# Fitting a nanobody to a Streptomyces LamG domain

The site on this LamG domain-containing protein from Streptomyces poses a problem of mixed chemistry. Its strands and loops present small polar residues alongside aromatic rings and charges of both signs. A binder must cover the nonpolar surfaces while compensating polar groups for the water they lose. All structures and binding effects described here come from computation, and none is an experimental measurement.

Target sequence: MLKLTGTTGYAATTGPATDTSKSFTVSAWVNLTSLAANSTFVSQSDTAGNSSGFQPYYSSGAHAWAFNLHNDNTGTSFTGTYGGTPAIGQWAHLVGVYDASTNHITLYVNGRQVDTKAFGGTPWNATGPVQIGRRGALGSYAEYANSEMSDIHLYNTALPPPTPPRPVTTRPSPKSTEQ

Starting nanobody (VHH) sequence: QVQLVESGGGLVQAGGSLRLSCAASGNTFNLINAGWYRQTPGSQRELVATISFGLDGRAGNTNYVDSVKGRFTISGDNAKNTVYLQMSSLKPEDTAVYYCNLEYMGSDGYTGYYYWGQGTQVTVSS

Predicted structure:
Amino acid sequence: MLKLTGTTGYAATTGPATDTSKSFTVSAWVNLTSLAANSTFVSQSDTAGNSSGFQPYYSSGAHAWAFNLHNDNTGTSFTGTYGGTPAIGQWAHLVGVYDASTNHITLYVNGRQVDTKAFGGTPWNATGPVQIGRRGALGSYAEYANSEMSDIHLYNTALPPPTPPRPVTTRPSPKSTEQ
Amino acid sequence: QVQLVESGGGLVQAGGSLRLSCAASGNTFNLINAGWYRQTPGSQRELVATISFGLDGRAGNTNYVDSVKGRFTISGDNAKNTVYLQMSSLKPEDTAVYYCNLEYMGSDGYTGYYYWGQGTQVTVSS
Repeated sequence: MLKLTGTTGYAATTGPATDTSKSFTVSAWVNLTSLAANSTFVSQSDTAGNSSGFQPYYSSGAHAWAFNLHNDNTGTSFTGTYGGTPAIGQWAHLVGVYDASTNHITLYVNGRQVDTKAFGGTPWNATGPVQIGRRGALGSYAEYANSEMSDIHLYNTALPPPTPPRPVTTRPSPKSTEQ
Repeated sequence: QVQLVESGGGLVQAGGSLRLSCAASGNTFNLINAGWYRQTPGSQRELVATISFGLDGRAGNTNYVDSVKGRFTISGDNAKNTVYLQMSSLKPEDTAVYYCNLEYMGSDGYTGYYYWGQGTQVTVSS
């Protein structure tokens, strides 16, 4: 379990984990500590750090769970999916899917589809490191997560709709990957 | 294109005050989040403050880094597409280039836009 306080905490890989111009899936369990600002849970930027590539996050502006795919590597526009009712102290399971065969991004919250949109950009590959708990933003970092997180997974395919989470527990259930 | 104009920087004595503003021109979309960041040479850009607006344009939650709490106040005027940072009790360690950023939601309700200003210098002398 990773605890991040919204100011400087993050983790990063040494390089990309997925080709964002092709189908991929990102999943995480998250437990917000604050609703005051955007919290980005996972992203994979272009190498210059202009964009977030993709990002499952909490949007304080939309007051919703969100999953974005950036429209290009300039970092100035994105296509978003939004839904659910985020709350402090409640574990939520987020799954973001880009399906290149349909050119759609889809957000699932706690095993249920809450939104789907046609991707408005041209598919492109973000080749920078995976960032956990922040995103690239026009050559800098932003949206440091104020949340606990666990069970972060990236898949190089558009997974089918997730199985609903097991009955409520005080801790999130681990999700196995077959990949 | 949306253009961001930051203003209000300058030289000030320790203990003094400045008010930064960041205005967007040419924008017809809903401002949903804004923030102020600062950067010194050789360092990464540091969050200073953020403010969210609901889709109805009402100012919502604010967030501050600990080092500025009680001294800085972020606010916004959605009618003017302007975000402010009121800085008081300034210290030499507040010296930096200050950048605003603005996040918009397009009229379709799902295309977003994200812009940084070019920065304004704040220098606090002892």

Numbering runs sequentially along each chain, not by an antibody scheme. Residues belong to the binder unless marked as the target's, and "the parent" is the best design so far.

## 1. I32->F/S52->G/R58->K

I32->F/S52->G/R58->K is predicted to weaken binding greatly. In the parent, I32 in CDR1 rests against target G61 and S52 in CDR2 against target S60, while R58 has no stable partner. The variant cannot be placed reliably, so its contacts offer no explanation.

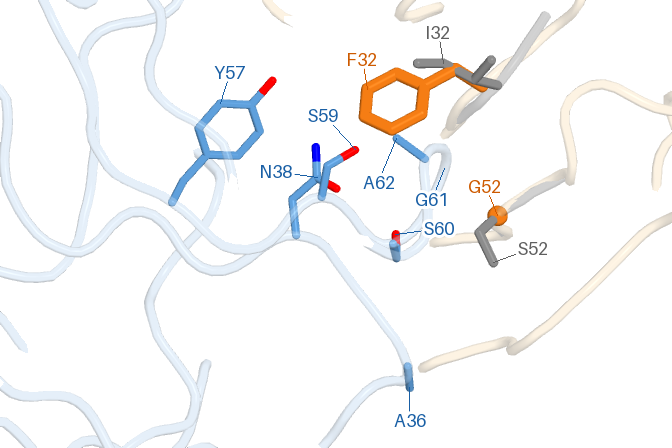
I32->F and S52->G are overlaid on the parent's pose near target S60 and G61, with old side chains gray, new ones orange and target residues blue. Each close-up shows one of several predicted models, with close polar atoms joined by dashes; only those that persist from model to model count as bonds in the text.

## 2. I32->F/E103->Q/Y104->L

The I32->F/E103->Q/Y104->L variant is predicted to bind worse. F32 keeps the contact with target G61 and also reaches target A62 and Y82. In CDR3, Q103 lies against target F78 and removes a negative charge near target E143, but loses the hydrogen bond to target N38. Position 104 makes no lasting contact either way. The lost bond may matter, though no substitution is isolated.

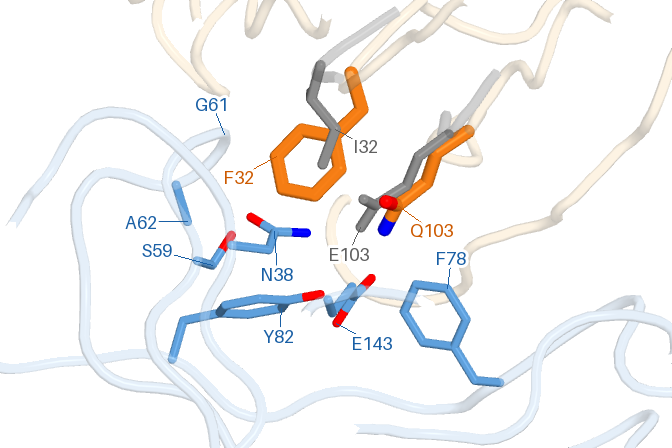
E103->Q and I32->F are shown with target N38, G61, F78 and Y82.

## 3. Y110->V/Y114->R

Y110->V/Y114->R, both in CDR3, is predicted to be harmless but no improvement, so the parent stays. V110 still touches target K117, but loses tyrosine's contact with target T79 and its backbone hydrogen bond to target G80. R114 keeps the backbone bond to target T76, adding a hydrogen bond to target Q55 and a salt bridge to target E143. These gains may be offset by the nearby positive charge of target R135 and by lost bonds from N33 and E103 to target N38.

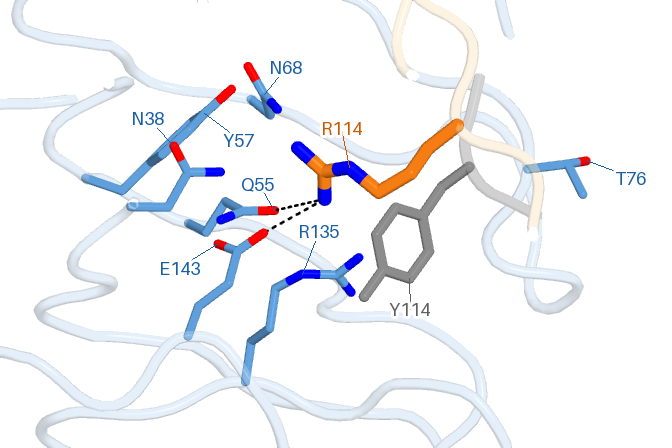
Y114->R is shown among target Q55, T76, R135 and E143.

## 4. G54->A/Y113->N/Y115->R

G54->A/Y113->N/Y115->R is predicted to be very harmful. The parent's Y113 and Y115 lie against target S77 and T76, and G54 in CDR2 grazes target G61. Removing both rings could loosen CDR3 from this stretch, but the variant yields no dependable structure to check.

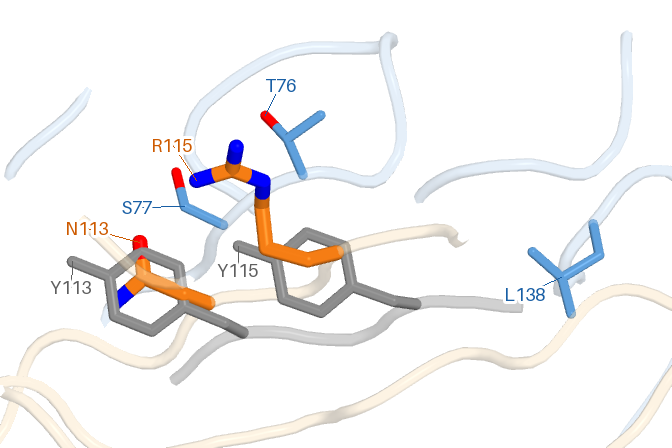
Y113->N and Y115->R appear beside target T76, S77 and L138.

## 5. L55->H/E103->F

With L55->H/E103->F, the nanobody is predicted to bind much worse. L55 in CDR2 only brushes target G61 in the parent, whereas E103 hydrogen-bonds to target N38. Phenylalanine cannot make that bond and may crowd the site, although the variant's placement is uncertain.

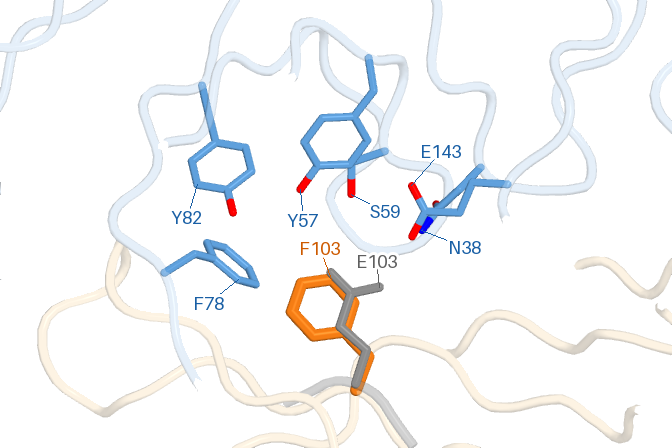
E103->F is shown with target N38, F78 and E143.

## 6. N33->Y/E103->F

N33->Y/E103->F is predicted to weaken binding sharply. N33 in CDR1 hydrogen-bonds to target N38, S60 and the backbone of target G61, so both substitutions put large rings into a polar network. No convincing complex emerges. E103->F is a suspect shared with trial 5, but neither trial tests it alone.

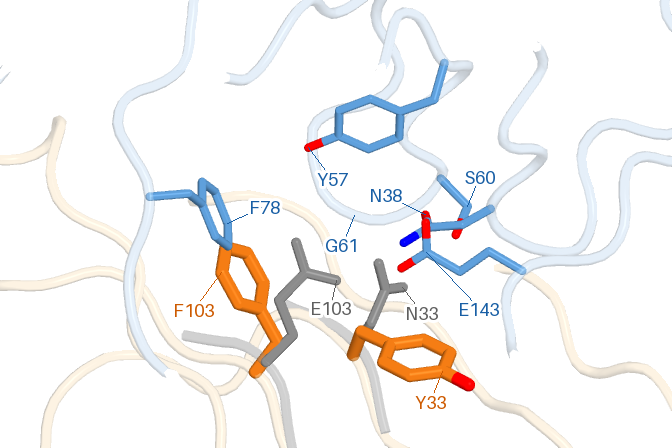
N33->Y and E103->F are overlaid on the parent's pose near target N38, S60 and G61.

## 7. N33->Q/S52->N/Y113->K

N33->Q/S52->N/Y113->K is predicted to strengthen binding, and this variant becomes the parent. Q33 retains hydrogen bonds to target N38 and S60, though it now simply touches target G61. N52 adds a hydrogen bond to target S60, and K113 adds one to target S77, each preserving the earlier packing.

An amide and an amine are natural partners for serine hydroxyls. The new bonds plausibly outweigh the contacts that framework W116 loses with target A137, but the credit belongs to the set.

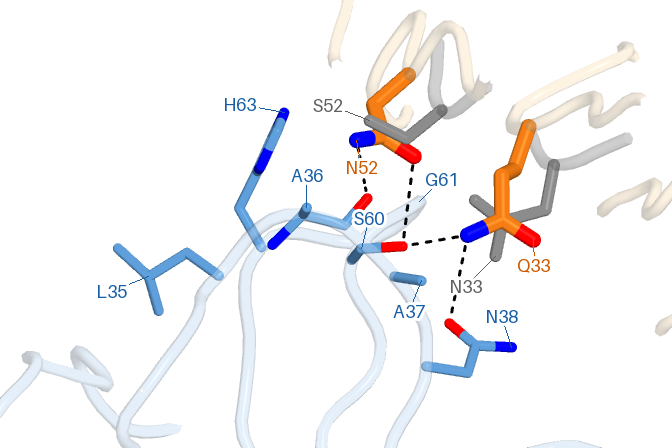
N33->Q and S52->N are shown with target N38, S60 and G61.

## 8. N52->G/Y114->R/Y115->D

N52->G/Y114->R/Y115->D is predicted to be harmful. G52 gives up the hydrogen bond to target S60, and D115 loses tyrosine's contact with target T76. R114 keeps its backbone bond but sits near the like-charged target R135. The nanobody shifts, gaining some contacts while losing hydrogen bonds to target A36, N38 and Y144. Since trial 3 tolerates R114, the other substitutions are likelier causes, although the background differs.

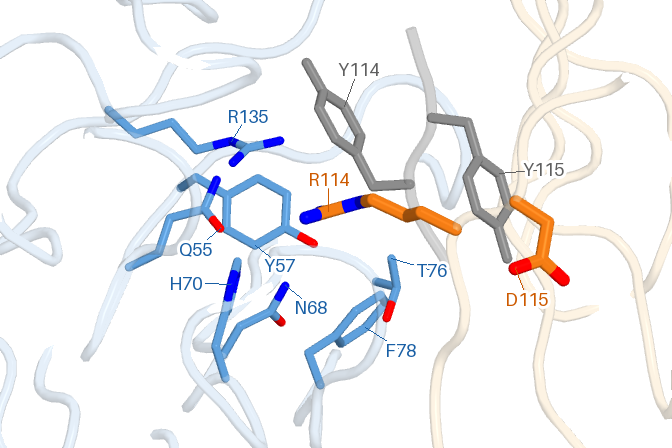
Y114->R and Y115->D appear with target T76, F78 and R135.

## 9. N52->V/T111->P/G112->A

The N52->V/T111->P/G112->A variant is predicted to bind far worse. Valine cannot reproduce N52's hydrogen bond to target S60. T111 hardly meets the target, but proline there could distort the backbone pairing between neighboring G112 and target F78. Without a trustworthy pose, both ideas remain conjecture.

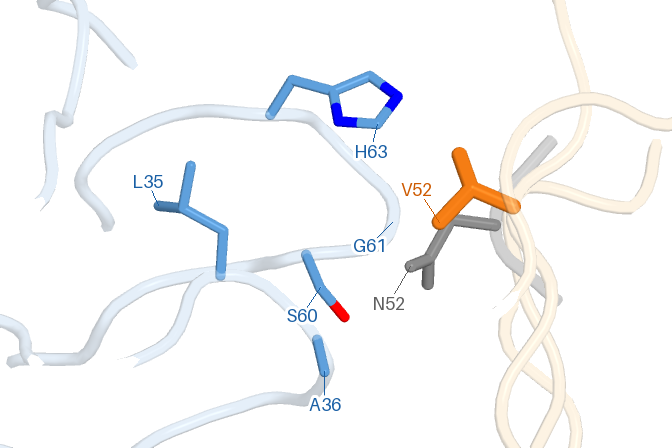
N52->V is overlaid on the parent's pose beside target S60, G61 and H63.

## 10. G54->Q/Y114->I/Y115->V

G54->Q/Y114->I/Y115->V is predicted to weaken binding severely. In this parent, G54 pairs its backbone with target G61, Y114 does so with target T76, and Y115 leans on that same threonine. A side chain at 54 might disturb the pairing, and the smaller CDR3 residues might cover less surface. The variant finds no well-defined position.

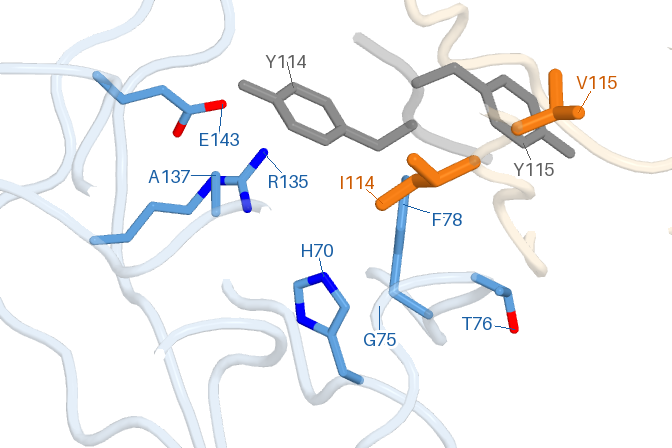
Y114->I and Y115->V are shown near target T76, R135 and A137.

## 11. T50->A/L55->Y/K113->M

T50->A/L55->Y/K113->M is predicted to be highly harmful. In the parent, T50 in CDR2 hydrogen-bonds to the backbone of target A36, L55 contacts target A62, and K113 bonds to target S77. Removing polar groups while adding bulk could explain the result, but the new contacts are unresolved.

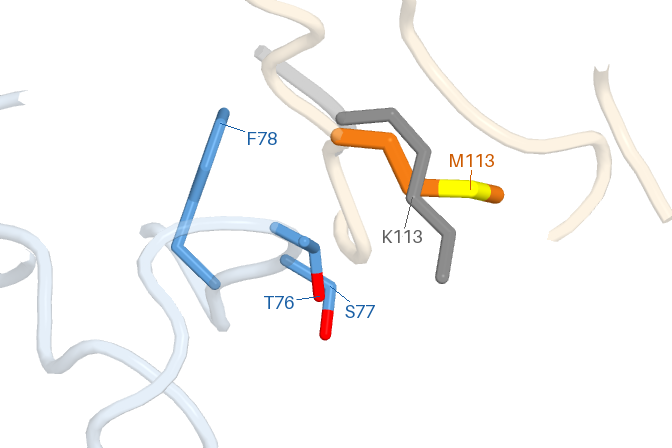
K113->M is shown alongside target T76, S77 and F78.

## 12. N52->Y/Y110->F/T111->I

With N52->Y/Y110->F/T111->I, the design is predicted to bind much worse. Tyrosine may be too large for N52's place against target S60. The CDR3 substitutions remove hydroxyls from Y110 and from T111, which only skims target F78. No reliable complex is available to separate these effects.

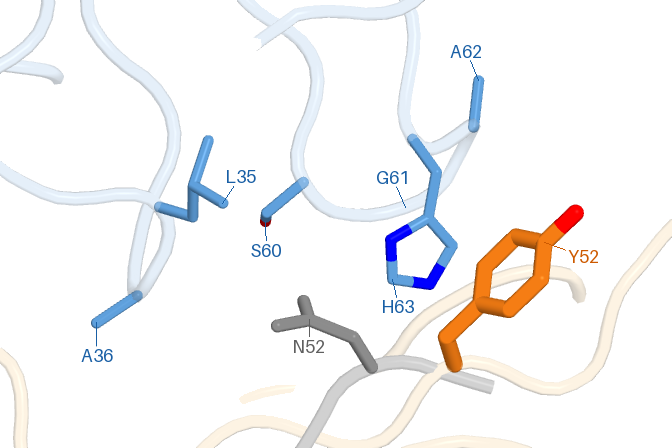
N52->Y appears with target S60, G61 and H63.

## 13. G54->T/Y110->R/Y114->W

G54->T/Y110->R/Y114->W is predicted to weaken binding greatly. Branched threonine could strain the backbone pairing with target G61, and tryptophan could crowd the pairing with target T76. Arginine puts a positive charge where the starting tyrosine meets target K117. These are only possibilities, as the variant's binding mode is unclear.

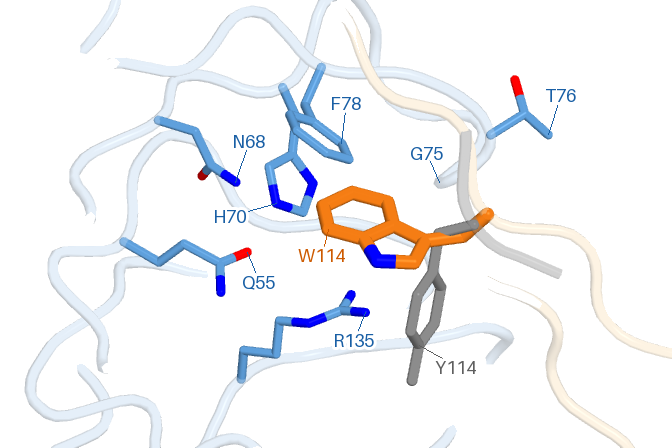
Y114->W is shown among target T76, F78 and R135.

## 14. G54->A/Y114->E

The G54->A/Y114->E variant is predicted to bind worse. A54 loses the backbone bond to target G61, while nearby N52 loses its bond to target S60 and L55 its contact with target A62. This suggests that even a methyl group unsettles CDR2. E114 stays paired with target T76 and forms a salt bridge with target R135, but approaches the negative target E143. Either charge at 114 thus meets both attraction and repulsion.

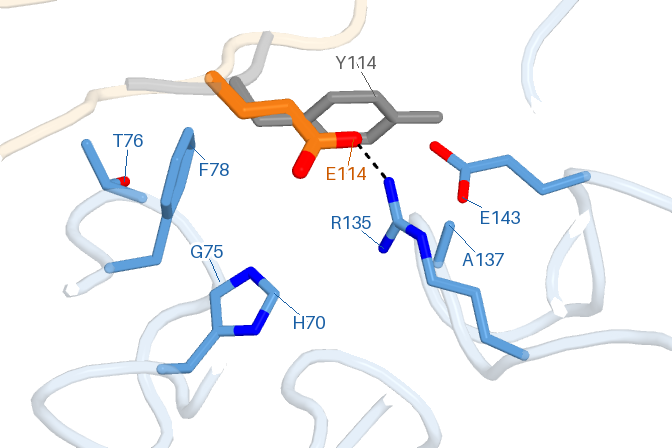
Y114->E is shown with target T76, R135 and E143.

## 15. Y110->N/G112->M

Y110->N/G112->M is predicted to be helpful, and both substitutions pass into the new parent. N110 exchanges tyrosine's contacts with target T79, G80 and K117 for a hydrogen bond to the backbone of target A118. M112 preserves glycine's backbone pairing with target F78 and lays its side chain against target F78 and Y82. Flexible, nonpolar methionine suits such aromatic surfaces.

Elsewhere, N52 and framework N61 gain contact with target H63, and L55 with target Y82. Hydrogen bonds from T50, N52 and E103 are lost. Better packing may more than repay those losses, though neither substitution is tested alone.

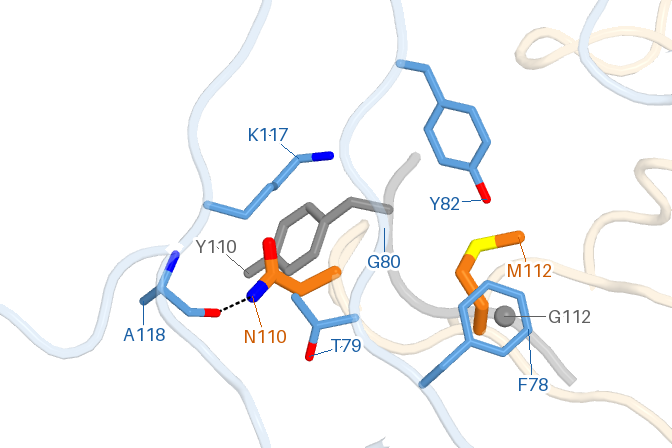
Y110->N and G112->M appear with target F78, Y82, K117 and A118.

## 16. L55->P/T111->E

L55->P/T111->E is predicted to be very harmful. The parent's L55 nestles against target A62 and Y82, and proline would shorten its reach and constrain the backbone beside G54. E111 adds a charge where threonine lightly touches target N71, S77 and F78. The variant has no credible placement, leaving the cause open.

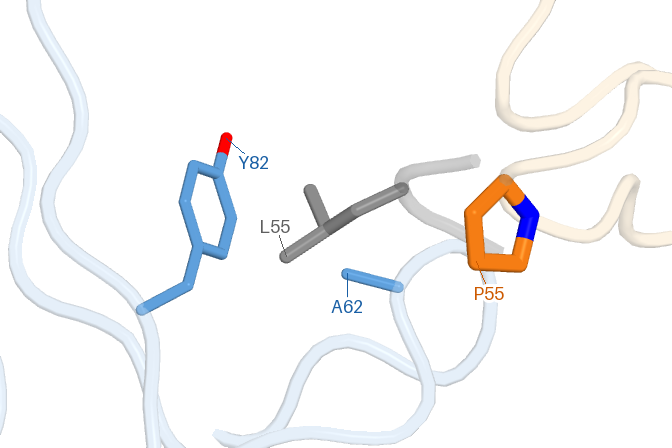
L55->P is overlaid on the parent's pose near target A62 and Y82.

## What this target wants from a binder

The best design is that of trial 15, carrying N33->Q/S52->N/Y110->N/G112->M/Y113->K. It is predicted to bind far better than the start, with a confidently modelled interface.

Final sequence: QVQLVESGGGLVQAGGSLRLSCAASGNTFNLIQAGWYRQTPGSQRELVATINFGLDGRAGNTNYVDSVKGRFTISGDNAKNTVYLQMSSLKPEDTAVYYCNLEYMGSDGNTMKYYWGQGTQVTVSS

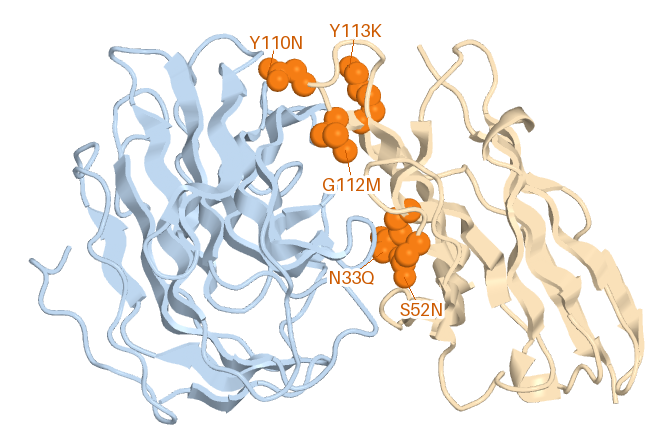
The final complex shows the target in pale blue and the binder in pale orange, with side chains that differ from the start as orange spheres.

The predictions favor an interface built on backbone pairing: G54 with target G61, M112 with target F78, and Y114 with target T76. Around the target's S60 loop they favor modest amides at 33 and 52, with glycine retained at 54. Against the target's F78 and Y82 rings they favor nonpolar side chains, namely M112 and L55. Y115 and W116 cover target T76 and L138, and a small polar residue at 110 reaches the backbone of target A118. K113 arrives in a favorable set, but is not among the final design's main contacts.

The predictions disfavor combinations that replace G54 or Y115, put rings at 33, 52 or 103, or place proline beside the paired backbone segments. Charge at 114 shows no predicted advantage between target R135 and E143. Because every trial changes several residues, these preferences are firmer for the combinations than for any single substitution.